Antibody variants against a carboxymuconolactone decarboxylase-like protein

A phenylalanine stood out at this helical site, a hydrophobic ring directly after a pair of glutamates. It belonged to the target, a carboxymuconolactone decarboxylase-like domain-containing protein from Pseudomonadota. The structures and binding effects described here may be plausible, but all were computed and none measured.

Target sequence: MSESREKGRQVVREMLGEEFLGAMDAAAASGGFGADAASLALENAFGDAWARPGLDRRSRSLVTLGMLIAQRTPWEFSNHVRIGLANGLTEKELEEVVLHAIPYVGFPAVSIALKACKDVLGEKVATVQE

Starting antibody Fv: VH: EVQLVQSGAEVKKPGASVKVSCKASGYTFTDFYHHWVRQAPGQGLEWIGGIDTKYDDIKYRQKFQGRVTMTADTSTSTVYMELSSLRSEDTAVYYCARLWFPTPGVRPDEVRDVWGQGTLVTVSS VL: DVQVTQSPSSLSASVGDRVTITCRSSQSLSFFVGITSLSWYLHKPGKAPQLLIYEASKRASGVPDRFSGSGSGTDFTLTISSLQPEDFATYYCMQHLLGLRTFGQGTKVEIK

Folding the sequences together gives this model.
Amino acid sequence: MSESREKGRQVVREMLGEEFLGAMDAAAASGGFGADAASLALENAFGDAWARPGLDRRSRSLVTLGMLIAQRTPWEFSNHVRIGLANGLTEKELEEVVLHAIPYVGFPAVSIALKACKDVLGEKVATVQE
Amino acid sequence: EVQLVQSGAEVKKPGASVKVSCKASGYTFTDFYHHWVRQAPGQGLEWIGGIDTKYDDIKYRQKFQGRVTMTADTSTSTVYMELSSLRSEDTAVYYCARLWFPTPGVRPDEVRDVWGQGTLVTVSS
Amino acid sequence: DVQVTQSPSSLSASVGDRVTITCRSSQSLSFFVGITSLSWYLHKPGKAPQLLIYEASKRASGVPDRFSGSGSGTDFTLTISSLQPEDFATYYCMQHLLGLRTFGQGTKVEIK
């Protein structure tokens, strides 16, 4: 197992949990369509990028969340809200990330991200009226 | 061989606590997560929480946070669930389970859950 | 928590019929390279639940091939190609994204 693979597996375990790591390992070993993509995700995304020492995981989450708001990819954004919480972001900080994006990506992209963020955090404010 | 055996039925009053046990046999207890799932009369299945004794990782459904405590005794291969401040709506059959999840080295023909027989907990005044 | 909603809540069918049950998730259950955290369960009164389908489309050990699962992202389907008398039960989808679990409300299948 490569050094990148070992680092990536440890990052996934710490940010996403042992069950998800098991799923990635199984996908990578499957020999089917997508197996190489799972291997590259473990090695390249998590081992080569996320494991780098020059920026901590909390800061990497902030960068990733900003990019996903701009891309209008709410389901991937939701996954990274959960990863951000695992990396030490607070609910208040997640709200500030969404608000900070307004001047750069506009209200439509922010509305999509805000809904996704609220859904992960449990919809406390909006559901009081219903 | 591979099995989960739960403690017997319980009758409790509102405000009390109940502790249900679940003894594992036929496999290496610490290699697996153990979960508790319940079903109230006329209701669907409801996940309560899960415990991983290898990494000391315990997760509860938010609804039960503060009322449920899950513990394990690796020397007896037994997992416990204690639910406090019981209400009538906690009347249910409580299952322990070794729910399948992807792990390194698990073969496709080994994909199965292991469930206990269920424990009826009745909460009545 | 990720919510999953099943449709229909109940149905009646005859032996030999094709039965389709749908499950819709509030969030994508696919993460990164298509890893899909959705399972289907069968539950009969007085019995423990039984795993039928894992990873949306794969049959668990010992499950007959009349049971099939499909779907990705947020929309999933369980199909029973030819309903048998032993298939009357309540069927549940369950998500397990990132280790937390949520069952759907269930679909009761009754044999006429």

Numbering is sequential along each chain, not by an antibody scheme. Antibody residues are marked heavy or light, and unmarked residues are the target's. At the start, CDR-L1 covered that phenylalanine, F20, and its hydrophobic neighbours, CDR-L3 reached L16, E19 and R82, and the heavy chain lay along the stretch from E18 to D25. This design served as the first lead.

Light F31G ranked far lower than the start. The phenylalanine, in CDR-L1, had rested against L16, F20 and N79, and with glycine no reliable complex was predicted. The starting loop probably depended on this ring to cover the hydrophobic patch.

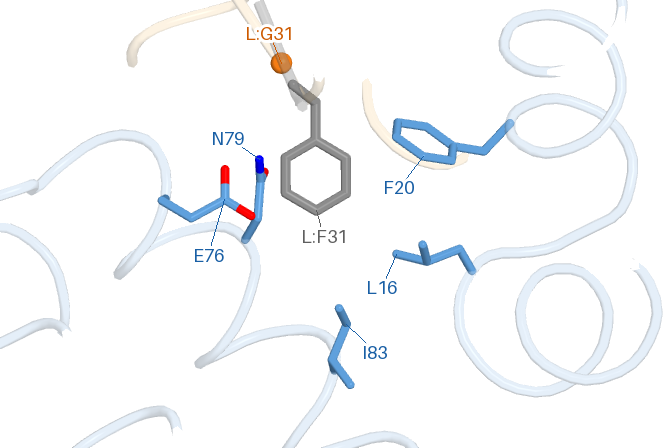
Light F31G near L16, F20 and N79, with the old side chain gray, the new one orange and target residues blue. Each close-up shows one of several predicted models, with close polar atoms joined by dashes; the text counts only contacts that most of the models share.

Light Q27I, in CDR-L1, left the ranking about where it was and was not kept. A hydrogen bond to R82 gave way to packing against R82 and E123. The antibody also shifted, separating light F32 from F46 and light V33 from A37, so gains and losses may have cancelled.

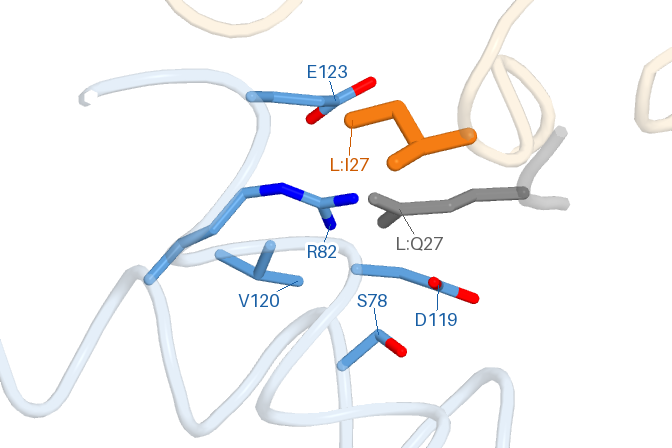
Light Q27I beside R82, D119 and E123.

A variant combining light L98I and light G99N in CDR-L3 ranked lower. The leucine had lain against L16 and R82, while the glycine only grazed E19. The variant could not be placed on the target with confidence, and the cost could not be assigned to either substitution.

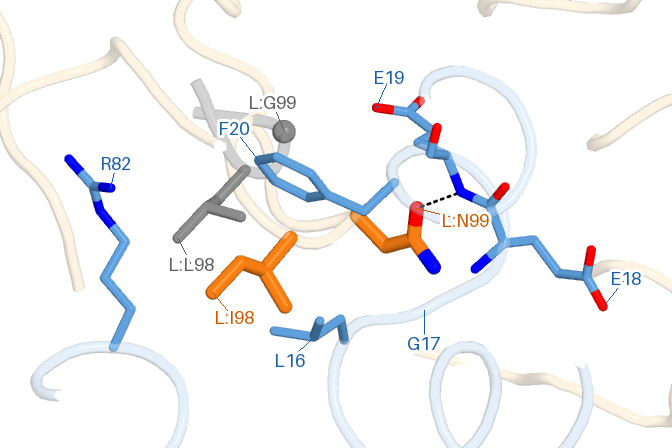
Light L98I and light G99N with L16, E19 and R82.

With light F31N, the design ranked far lower and had no dependable binding geometry. A small polar amide was presumably a poor replacement for the ring against L16 and F20 in this version of the loop.

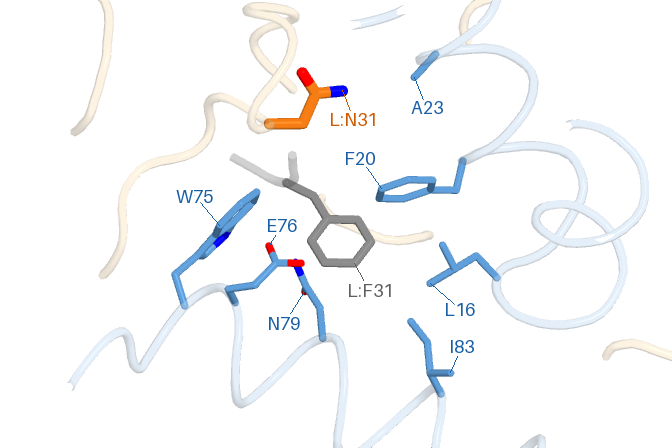
Light F31N among L16, F20 and N79.

Light R101S ranked far lower than the current lead. The CDR-L3 arginine had formed a salt bridge with E19, and no convincing complex emerged without it. Serine has neither the charge nor the reach for that pairing, which likely helped position the antibody.

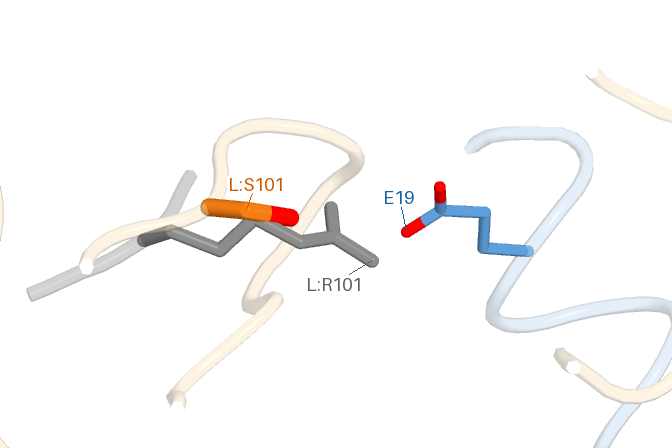
Light R101S opposite E19.

Heavy Y55R together with light F31Y ranked about level, leaving the lead unchanged. In CDR-H2, the arginine kept the tyrosine's packing against E18 and added a salt bridge to it, but brought its positive charge near R13. Light Y31 preserved the ring's contacts and also reached R82, with a hydrogen bond. Repulsion may have offset the new attractions, though the substitutions were not separated.

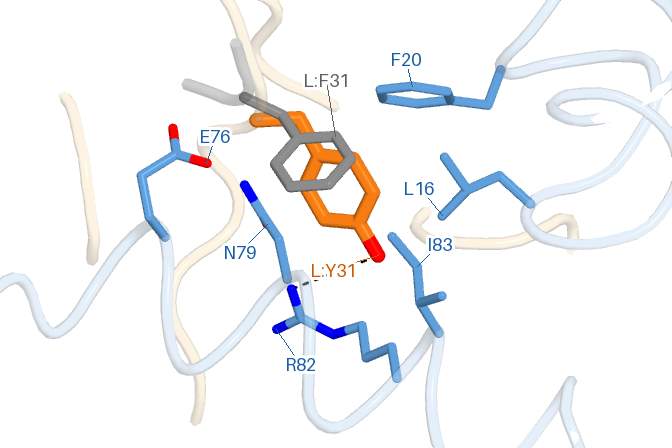
Light F31Y with L16, F20, N79 and R82.

Light L97Q made no clear difference to the ranking and was set aside. The CDR-L3 leucine had only brushed N79 and R82, whereas glutamine hydrogen-bonded to N79. That bond perhaps just repaid the cost of taking an amide out of water.

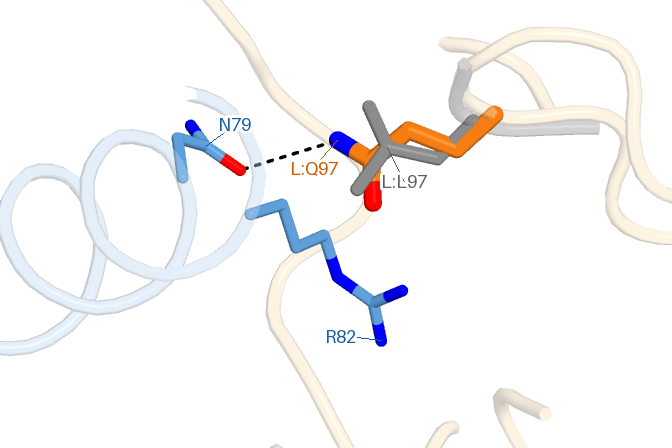
Light L97Q next to N79 and R82.

Light S37F ranked higher and became the current lead. The CDR-L1 serine had made no consistent contact, but phenylalanine reached F20 and A23, while light I35 lost touch with F20. The larger, nonpolar side chain appeared to cover this hydrophobic helix face better.

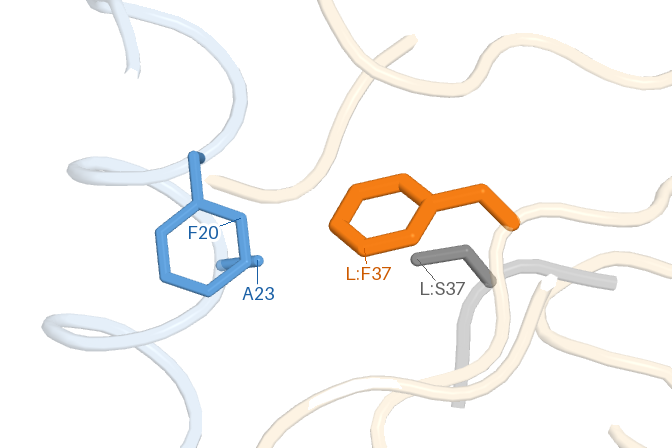
Light S37F facing F20 and A23.

Made on this new lead, light F31G ranked higher and was carried forward. The ring's packing against L16, F20 and N79 dwindled to glancing contact with the latter two. However, light S30 gained a backbone hydrogen bond to N79, and light F32 reached L16 and E76. The same substitution had been very costly before light S37F. With light F37 covering F20, the ring at light 31 was probably dispensable, and glycine let its neighbours settle closer.

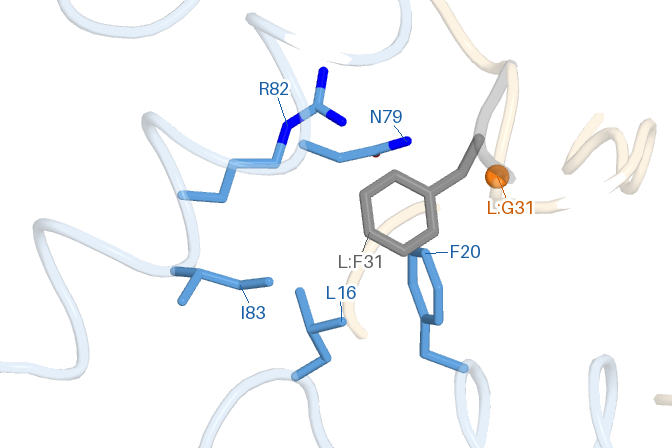
Light F31G with L16, F20, N79 and R82.

Light G31Y ranked lower. Tyrosine packed against F20 and N79, but backbone hydrogen bonds between light S28 and R82 and between light S30 and N79 disappeared, as did the contact of light S30 with W75. In this setting, a ring seemed to cost the surrounding loop more than it contributed.

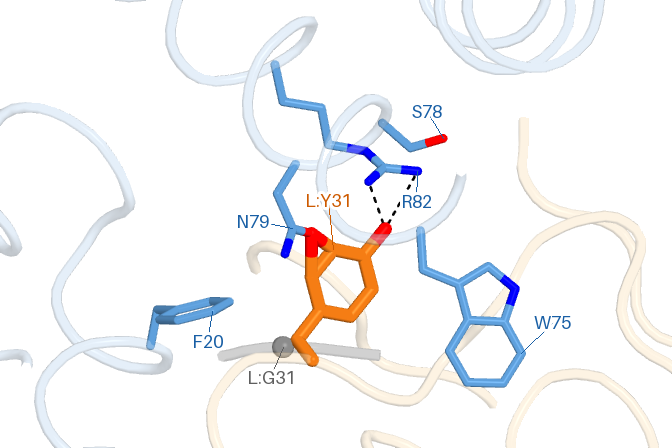
Light G31Y near F20, W75, N79 and R82.

On its own, light L98I ranked lower than the current lead. Leucine had spanned L16 and R82, while isoleucine kept only R82. Branching closer to the backbone probably left it short of L16, which may also have contributed to the earlier result with light G99N.

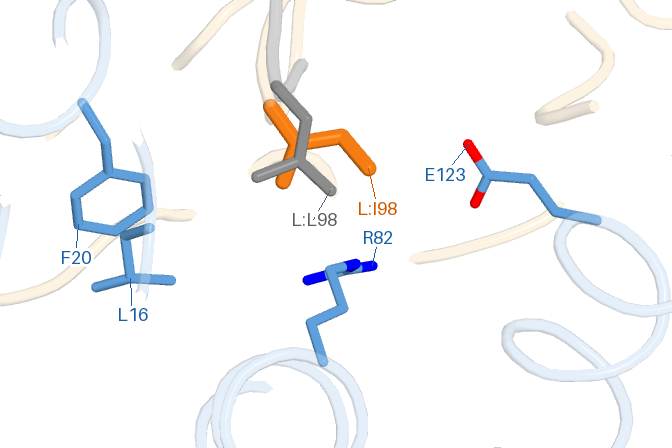
Light L98I beside L16, F20 and R82.

Pairing heavy P102Y with light L97I gave a variant that ranked higher and took over as the current lead. In CDR-H3, proline had touched A23, and tyrosine extended across G22, A23 and A26, small residues that leave room for a flat ring. Light L97 had by now been resting on R82, and isoleucine added F20. Elsewhere, heavy Y33 gained contact with E18, heavy Y55 with R13 and heavy F101 with A23, while light I35 left A27 and light F37 left A23. Broader packing plausibly explained the gain, but neither substitution could be credited alone.

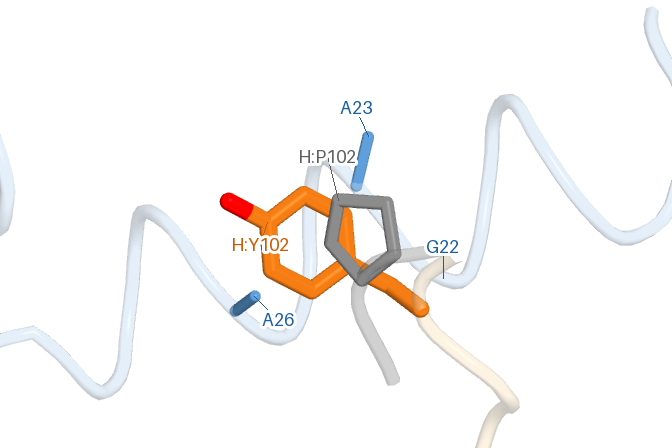
Heavy P102Y alongside G22, A23 and A26.

The reversion light F37S ranked far lower. Serine gave up the ring's contact with F20, and although light I35 returned to that residue, heavy Y55 lost R13, heavy F101 lost A23 and light F32 lost M24. The ring seemed to support the fit of both chains, perhaps especially with glycine at light 31.

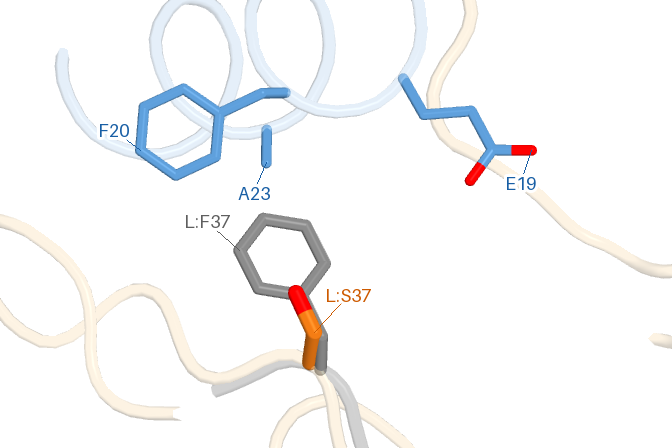
Light F37S near E19, F20 and A23.

With light I97F, the design ranked lower. Both side chains contacted F20 and R82, so the local contacts did not explain the drop. Light F32 parted from N79 and the framework residue light S72 from W75, suggesting that the extra bulk nudged the light chain out of place.

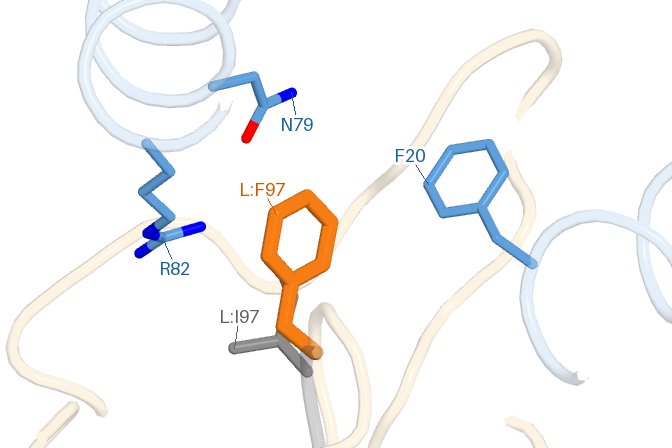
Light I97F among F20, N79 and R82.

Light Q27F ranked far lower. In the current lead, glutamine hydrogen-bonded to R82 and the backbone of D119, and lay against D119 and V120. Phenylalanine merely leaned on R82, while heavy Y55 lost R13 and light S30 lost W75. Isoleucine had been tolerated here earlier, when glutamine did not yet engage D119, so the penalty may have reflected the richer polar contacts now at stake, the ring's size, or both.

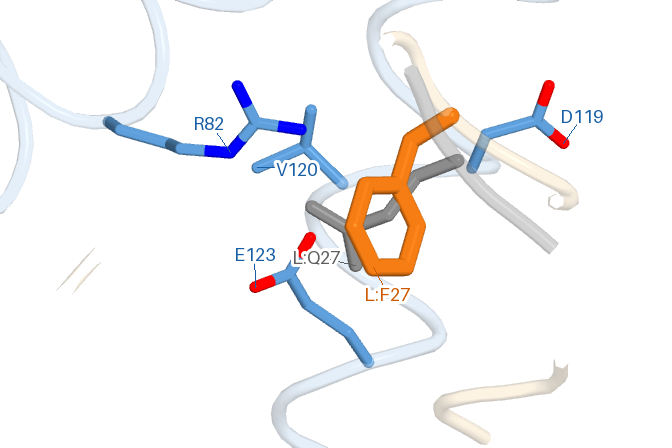
Light Q27F with R82, D119 and V120.

Heavy P104K ranked on a par with the current lead and was not adopted. The CDR-H3 proline had sat against E18, L21 and G22. Lysine found no lasting partner despite the acidic residues nearby, but heavy T103 gained contact with E19, possibly making up the loss.

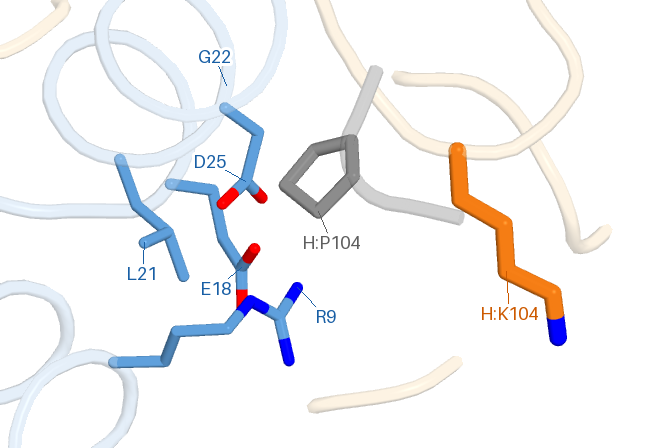
Heavy P104K near E18, L21, G22 and D25.

The best design overall carried light F31G, light S37F, light L97I and heavy P102Y. It ranked far higher than the start, and its interface was predicted with moderate confidence.

Final sequence: VH: EVQLVQSGAEVKKPGASVKVSCKASGYTFTDFYHHWVRQAPGQGLEWIGGIDTKYDDIKYRQKFQGRVTMTADTSTSTVYMELSSLRSEDTAVYYCARLWFYTPGVRPDEVRDVWGQGTLVTVSS VL: DVQVTQSPSSLSASVGDRVTITCRSSQSLSGFVGITFLSWYLHKPGKAPQLLIYEASKRASGVPDRFSGSGSGTDFTLTISSLQPEDFATYYCMQHILGLRTFGQGTKVEIK

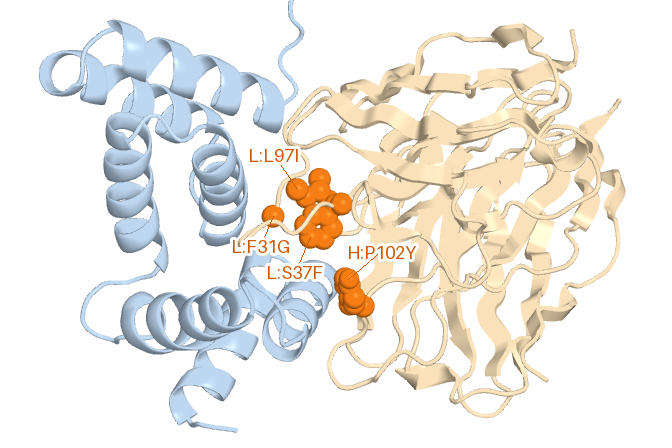
The whole final complex, with the target pale blue, the antibody pale orange and side chains that differ from the start as orange spheres.

The predictions favored hydrophobic cover over L16 and F20, supplied by phenylalanines at light 32 and light 37 and leucine at light 98. Glycine was preferred at light 31 only with light F37 in place; otherwise that position needed an aromatic ring. Around this patch, they favored arginine at light 101 to pair with E19 and glutamine at light 27 to hydrogen-bond with R82 and the D119 backbone. Tyrosine at heavy 102, over the small residues G22, A23 and A26, was favored jointly with isoleucine at light 97. Variants adding positive charge at heavy 55 or heavy 104 brought no predicted benefit. In the final setting, the choices to avoid were serine at light 37, isoleucine at light 98, and aromatic rings at light 27, 31 or 97, where added bulk came with lost contacts elsewhere in the interface.